Q: How can a nanobody grip a site that mixes greasy side chains, exposed backbone and charges of both signs? That is the problem on dihydropteroate synthase from an unclassified Methanothrix, where a strand runs beside helices and loops.

The target sequence is: MGVGEGGSRALGGKGSFRTLAVRGLTSMEAIVIKQEMLARGGDAAIPMGALRCDPGEMEILILGTLTQIQGLIKNLMGQPFQLPAVARAIGEALERLEDPKRYW

The starting nanobody is: QVQLVESGGGLVQAGGSLRLSCAASGITFSIRTMAWYRQDPGKQRALVARISRLGSTYYDDSVKGRFTISRDNAKNTVHLQMNSLKPEDTAVYYCNAGGVVDDPDYWGQGTQVTVSS

Folding the sequences together gives this model.
Amino acid sequence: MGVGEGGSRALGGKGSFRTLAVRGLTSMEAIVIKQEMLARGGDAAIPMGALRCDPGEMEILILGTLTQIQGLIKNLMGQPFQLPAVARAIGEALERLEDPKRYW
Amino acid sequence: QVQLVESGGGLVQAGGSLRLSCAASGITFSIRTMAWYRQDPGKQRALVARISRLGSTYYDDSVKGRFTISRDNAKNTVHLQMNSLKPEDTAVYYCNAGGVVDDPDYWGQGTQVTVSS
Repeated sequence: MGVGEGGSRALGGKGSFRTLAVRGLTSMEAIVIKQEMLARGGDAAIPMGALRCDPGEMEILILGTLTQIQGLIKNLMGQPFQLPAVARAIGEALERLEDPKRYW
Repeated sequence: QVQLVESGGGLVQAGGSLRLSCAASGITFSIRTMAWYRQDPGKQRALVARISRLGSTYYDDSVKGRFTISRDNAKNTVHLQMNSLKPEDTAVYYCNAGGVVDDPDYWGQGTQVTVSS
């Protein structure tokens, strides 16, 4: 197994699978996030109402490696409307997962 | 650190008005649903008004036409304009910021509103 010896930096982000719940999204935001995750080899579980472009807000589940989600964040930062703010919230969630506080 | 700080509560006579304010810090405010809840002694908090990140609003039937929720994303504030107040509106009012990405809802410490007859 050569992966562990020669690829530790490269695998850190790729090997770190994450599942993130994101609430309060519009149908269009849900679709954009799903498409961008699919393009990167991840996915997002979105409700059927998003595919119908139902009005209102919905919750989605982002499924991917840390590297894939970081790519999503970078893409969303270049998008219009509130997608950069969504990207920042996703980034804050990743920081909470990577540096949890120890109480002692 | 996330903080929600309410202000604007107090004692007011029936028929009067109050404006509650909630200043948020330490969160990505503009994408969160913001809300005001009330709590009566011995009861669970009940939703009074809610405003989505895009400005869509909801009001409990008991306050429709009298209360207006609004937000200012530039100042990270949410407000509740309370008009035509009734003694039944007496409660502790809490600011709420909805979770977005794997975080909980956040709550303020509450502000007392007392409406005298």

A: Every structure and binding change here is computed by a model, not measured. Numbering is sequential along each chain and follows no antibody scheme. Replacements are always in the binder, and each mutant is built on and compared with the incumbent, the best design so far.

Q: Is binding impaired by changing Val100 to Ala, in CDR3?

A: Not at all; predicted binding is enhanced, and this mutant becomes the incumbent. Either residue pairs its backbone with that of target Arg23. New salt bridges join binder Arg32 to target Glu92 and binder Asp103 to target Arg96, so the smaller side chain may let the loops settle better.

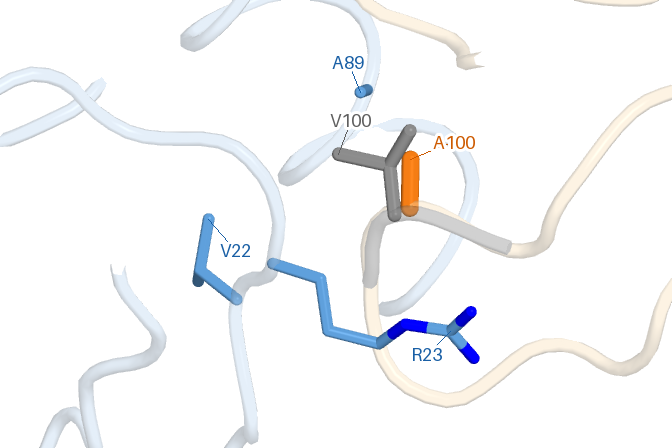
Val100 to Ala, with the old side chain gray, the new one orange, and target Val22, Arg23 and Ala89 blue. Here and below, any dashes link polar atoms that lie close in one sampled model; only those that persist from model to model count as bonds in the text.

Q: Say whether Ser52 to Asn and Arg53 to Lys in CDR2, with Gly98 to Ala in CDR3, raise binding.

A: They do in the prediction, and all three carry forward. Lys53 keeps arginine's salt bridge to target Glu29 and hydrogen bond to the Gly24 backbone. Asn52 gives up serine's hydrogen bond to target Glu57, and Ala98 only grazes target Arg23. Binder Leu54 now rests against target Pro55, while binder Arg32 loses its bridge. No single replacement can take the credit.

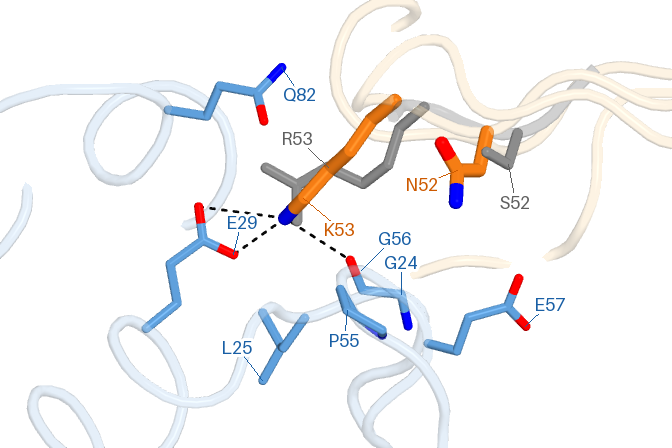
Arg53 to Lys and Ser52 to Asn, with target Gly24, Glu29, Glu57 and Gln82.

Q: Consider Val101 to Leu, in CDR3. Does it raise, lower or preserve binding?

A: It lowers predicted binding sharply. Leucine meets the same target residues as valine, Val22, Ala89, Ile90 and Ala93, so the contacts don't explain the drop. Perhaps its shape suits this hydrophobic pocket less well.

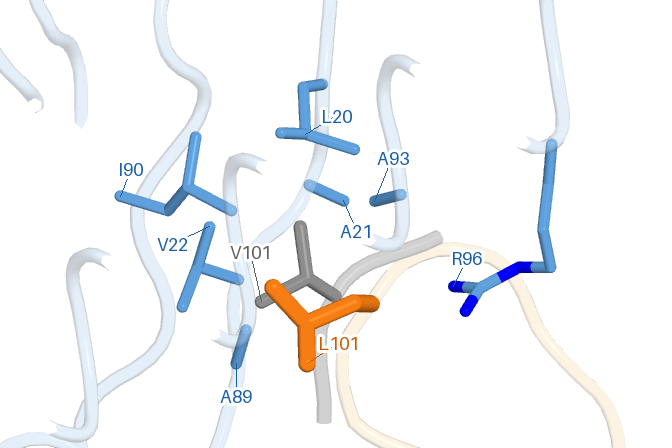
Val101 to Leu, with target Val22, Ala89, Ile90 and Ala93.

Q: Where does the CDR3 mutant with Asp102 to Ser and Asp103 to Tyr land relative to the incumbent?

A: Far below it, as modelled. Ser102 keeps aspartate's hydrogen bonds to target Ala21. Tyr103 lies against target Ala93 and Arg96 and adds hydrogen bonds, but forfeits the Arg96 salt bridge, a plausible cost.

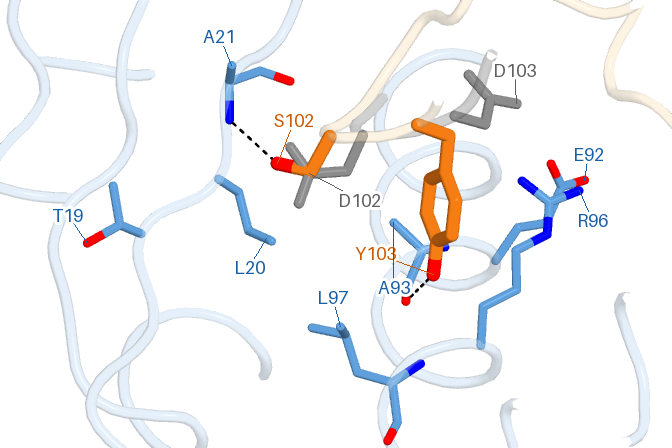
Asp102 to Ser and Asp103 to Tyr, with target Ala21, Ala93 and Arg96.

Q: Might Asp102 to Asn alone be expected to give poorer binding?

A: No; predicted binding is similar, and the incumbent stays. Asparagine retains the contacts with target Leu20 and Ala21 and adds a hydrogen bond to the Thr19 backbone. A negative charge seems unnecessary here.

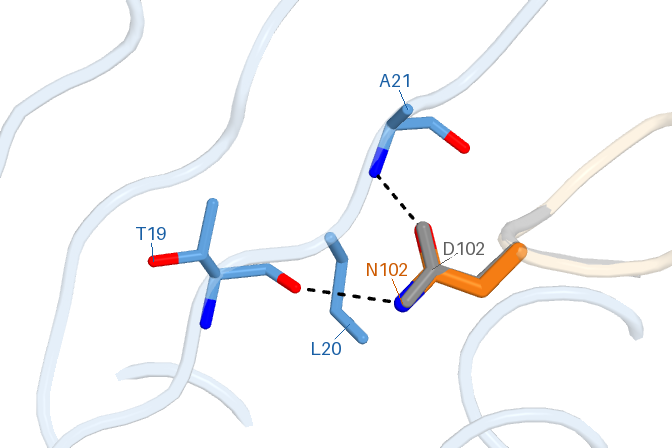
Asp102 to Asn, with target Thr19, Leu20 and Ala21.

Q: Is the mutant with Lys53 to His, Gly99 to Gln and Asp102 to Phe a stronger binder than the incumbent?

A: No, it is predicted to be far weaker, with no reliable placement on the target. Short, mostly neutral histidine would probably lose lysine's bridge to target Glu29, though either CDR3 replacement could also hurt.

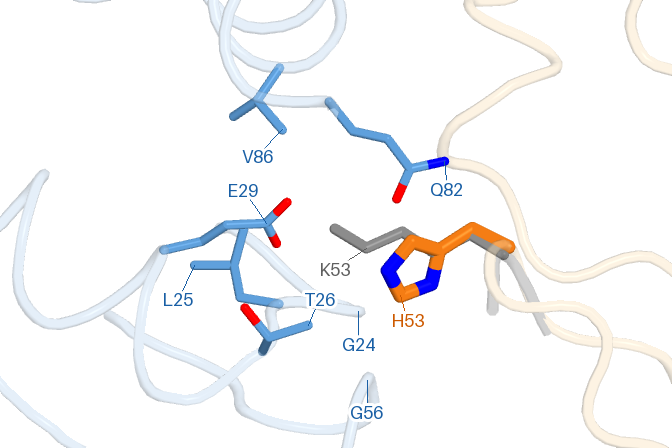
Lys53 to His, laid onto the incumbent's pose, with target Gly24, Glu29 and Gln82.

Q: Is binding impaired by Thr28 to Arg, in CDR1, with Gly99 to Asp?

A: Yes, severely in the prediction, and the pose is uncertain. In the incumbent, Thr28 touches target Ala85 and hydrogen-bonds to target Glu92, while the Gly99 backbone bonds to target Arg23. Larger side chains might crowd either spot.

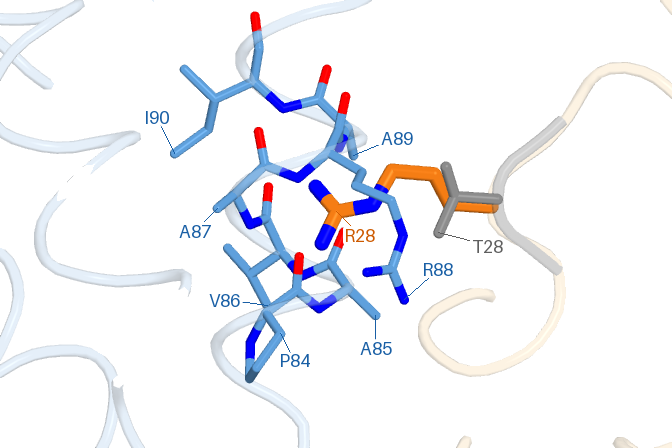
Thr28 to Arg, laid onto the incumbent's pose, with target Ala85, Arg88 and Ala89.

Q: Say whether Gly99 to Ala, Ala100 to Pro and Val101 to Ile raise binding.

A: They don't; predicted binding falls steeply, and no dependable pose emerges. Proline lacks an amide hydrogen and constrains the backbone, so it could spoil the pairing with target Arg23, but its effect isn't isolated.

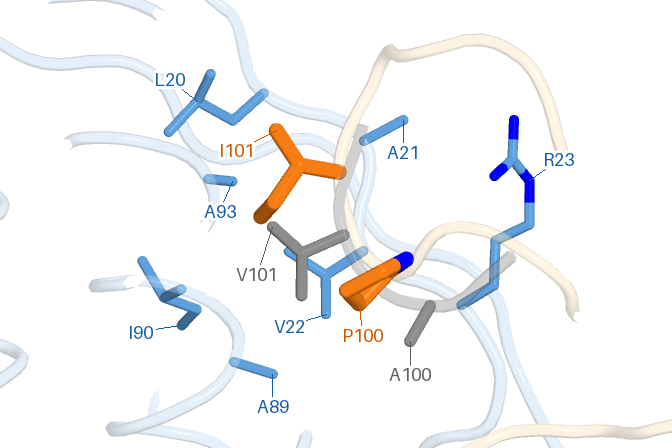
Val101 to Ile and Ala100 to Pro, with target Val22, Arg23 and Ile90.

Q: Consider Ile31 to Phe in CDR1, with Asp103 to Phe and Asp105 to Gln in CDR3. Do they raise, lower or preserve binding?

A: They greatly lower computed binding, leaving the placement unresolved. The acids that paired with target Arg96 and Arg23 are gone, and a ring replaces the isoleucine that sat against target Ala85 and Val86. Any of these could contribute.

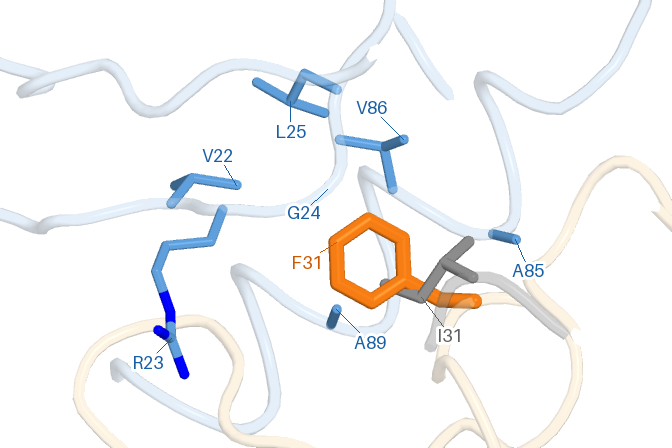
Ile31 to Phe, with target Arg23, Ala85 and Val86.

Q: Where does the mutant with Thr28 to Ser, Asn52 to Lys and Gly99 to Ala land?

A: Far below the incumbent in predicted binding, without a trustworthy pose. Serine drops threonine's methyl near target Ala85, and lysine adds charge where asparagine made little contact. Every mutant so far that replaces Gly99 loses its pose, suggesting little room there, though each has other changes.

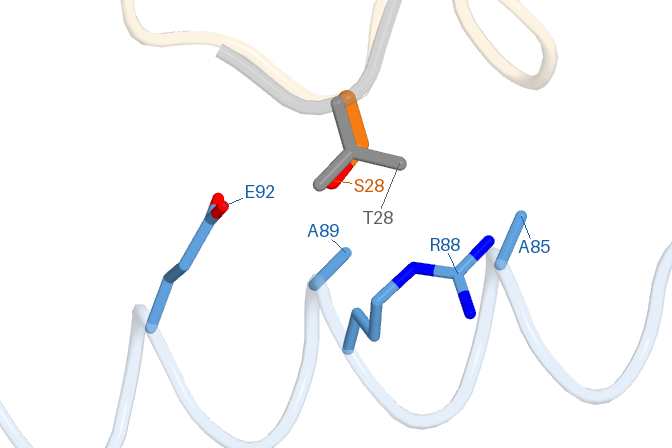
Thr28 to Ser, laid onto the incumbent's pose, with target Ala85 and Glu92.

Q: Might Leu54 to Tyr, in CDR2, with Val101 to Leu be expected to give poorer binding?

A: Yes, much poorer binding is expected, and the new contacts can't be assigned. Leu54 had rested on target Thr26 and Pro55. Since Leu101 is already costly alone, tyrosine's own effect is unclear.

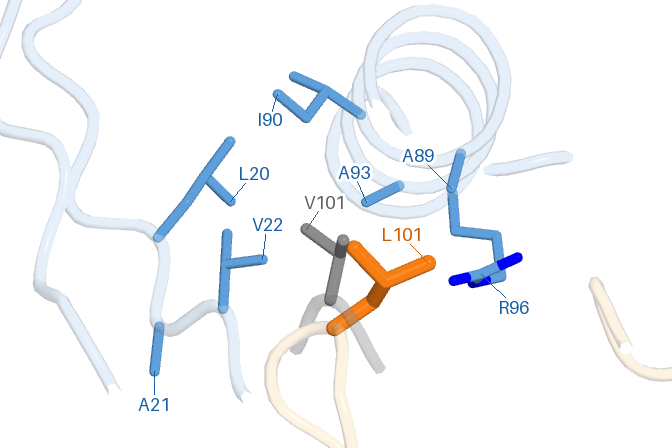
Val101 to Leu, with target Leu20, Val22, Ile90 and Ala93.

Q: Is the mutant with Thr28 to Phe, Leu54 to Val and Val101 to Ile a stronger binder?

A: No, it is modelled as weaker. Phe28 lies along the target helix but cannot make threonine's hydrogen bond to target Glu92. Val54 no longer reaches target Thr26, and Ile101 loses touch with target Ala93 and Arg96. The cost may be shared.

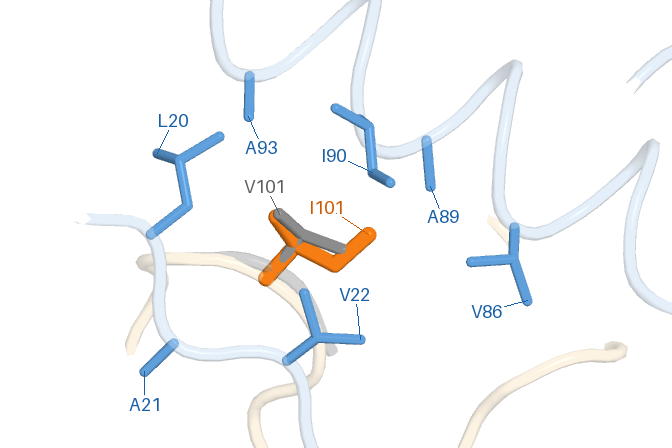
Val101 to Ile, with target Val22, Ala89, Ile90 and Ala93.

Q: Is binding impaired by Ala100 to Arg?

A: Yes, predicted binding is badly impaired, with no convincing pose. Alanine pairs through its backbone with target Arg23, and a long cation may crowd or repel that neighbour. Alanine also beats valine, so small seems best.

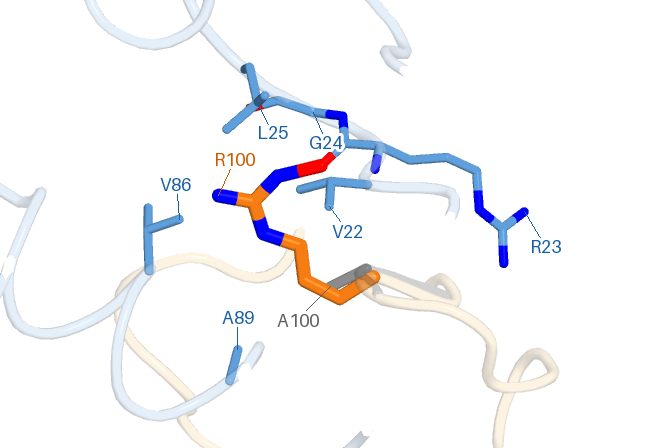
Ala100 to Arg, with target Val22, Arg23 and Val86.

Q: Say whether Ile31 to His raises binding.

A: It doesn't; it lowers computed binding a great deal. Histidine still touches target Ala85 and Val86 and adds a hydrogen bond to the Arg23 backbone, but burying a polar ring may cost more than that bond repays. Other contacts shift too, with binder Ser30 losing its backbone bond to target Gln82.

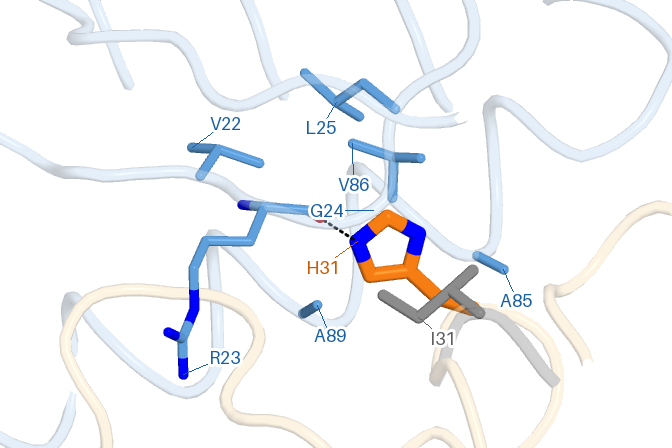
Ile31 to His, with target Arg23, Ala85 and Val86.

Q: Consider Asn52 to Arg with Lys53 to Leu. Does the pair raise, lower or preserve binding?

A: It lowers predicted binding heavily, and the docking is uncertain. Leucine cannot form lysine's salt bridge with target Glu29, and a positive charge next door apparently fails to compensate.

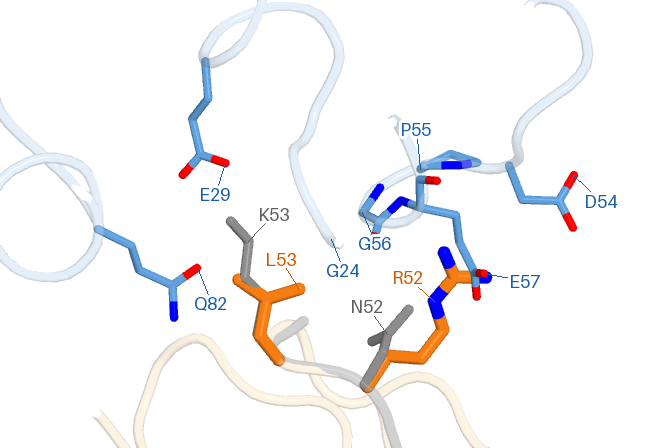
Lys53 to Leu and Asn52 to Arg, laid onto the incumbent's pose, with target Glu29, Glu57 and Gln82.

Q: Where does the mutant with Tyr58 to Lys, in CDR2, and Asp102 to Asn land?

A: Above the incumbent in predicted binding, so both replacements are kept. Tyrosine had no lasting contact, whereas Lys58 forms a salt bridge with target Asp54. Asn102 again bonds to the target Thr19 backbone, and binder Val101 gains contact with target Leu20. Because Asn102 alone is neutral, lysine probably supplies the gain, possibly with its help.

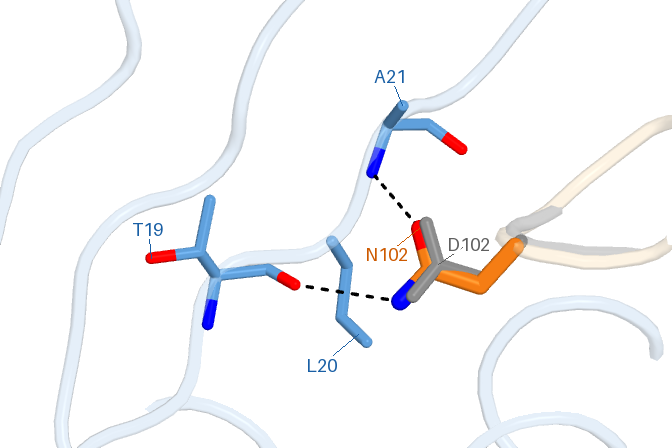
Asp102 to Asn, with target Thr19, Leu20 and Ala21.

Q: Might Arg32 to Glu, in CDR1, with Asp103 to Trp be expected to give poorer binding?

A: Yes, far poorer binding is expected. Neither residue at binder position 32 holds a steady contact here. Trp103 lies against target Ala21 and Glu59, abandoning the Arg96 salt bridge. That loss is a likely cause, though the charge reversal may matter too.

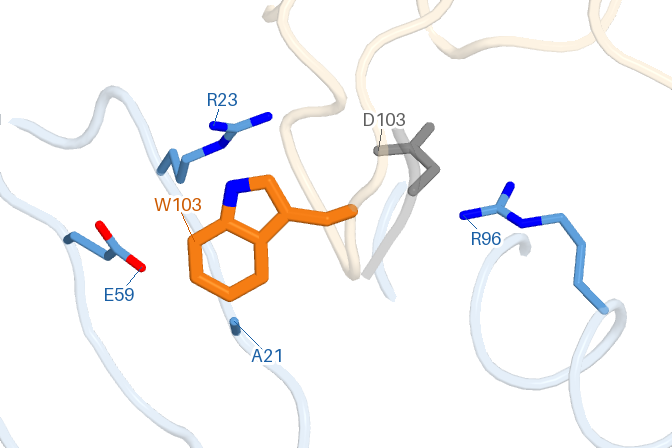
Asp103 to Trp, with target Ala21, Glu59 and Arg96.

Q: Which design is best overall?

A: The one carrying Asn52, Lys53, Lys58, Ala98, Ala100 and Asn102. It is predicted to bind far better than the start, with a confidently modelled interface.

Its sequence is: QVQLVESGGGLVQAGGSLRLSCAASGITFSIRTMAWYRQDPGKQRALVARINKLGSTKYDDSVKGRFTISRDNAKNTVHLQMNSLKPEDTAVYYCNAAGAVNDPDYWGQGTQVTVSS

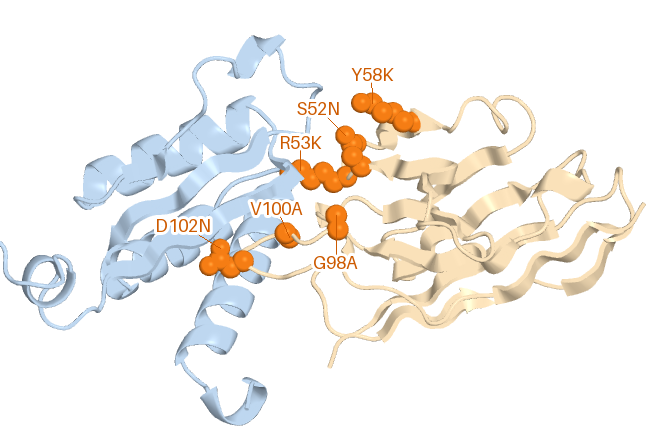
The final complex, target pale blue and binder pale orange, with side chains that differ from the start as orange spheres.

Q: What does this target want from a binder?

A: The predictions favor a CDR3 whose backbone hydrogen-bonds to the target strand at Ala21 and Arg23, with glycine at binder position 99, alanine at 100, and asparagine or aspartate at 102. They favor aliphatic side chains on the nonpolar patches: binder Val101 between strand and helix, and binder Ile31 against target Ala85 and Val86.

Around that core they favor complementary charges. Binder Lys53, Lys58 and Arg50 meet target Glu29, Asp54 and Glu57, while binder Asp103 and Asp105 meet target Arg96 and Arg23. Binder Thr28 and Asn52 add hydrogen bonds.

The clearest things to avoid in the binder are Leu101, Arg100 and His31, each predicted to be very costly alone. Replacing Gly99, removing the charge at 53 or putting an aromatic at 103 also looks unfavorable, though that evidence comes only from combined replacements.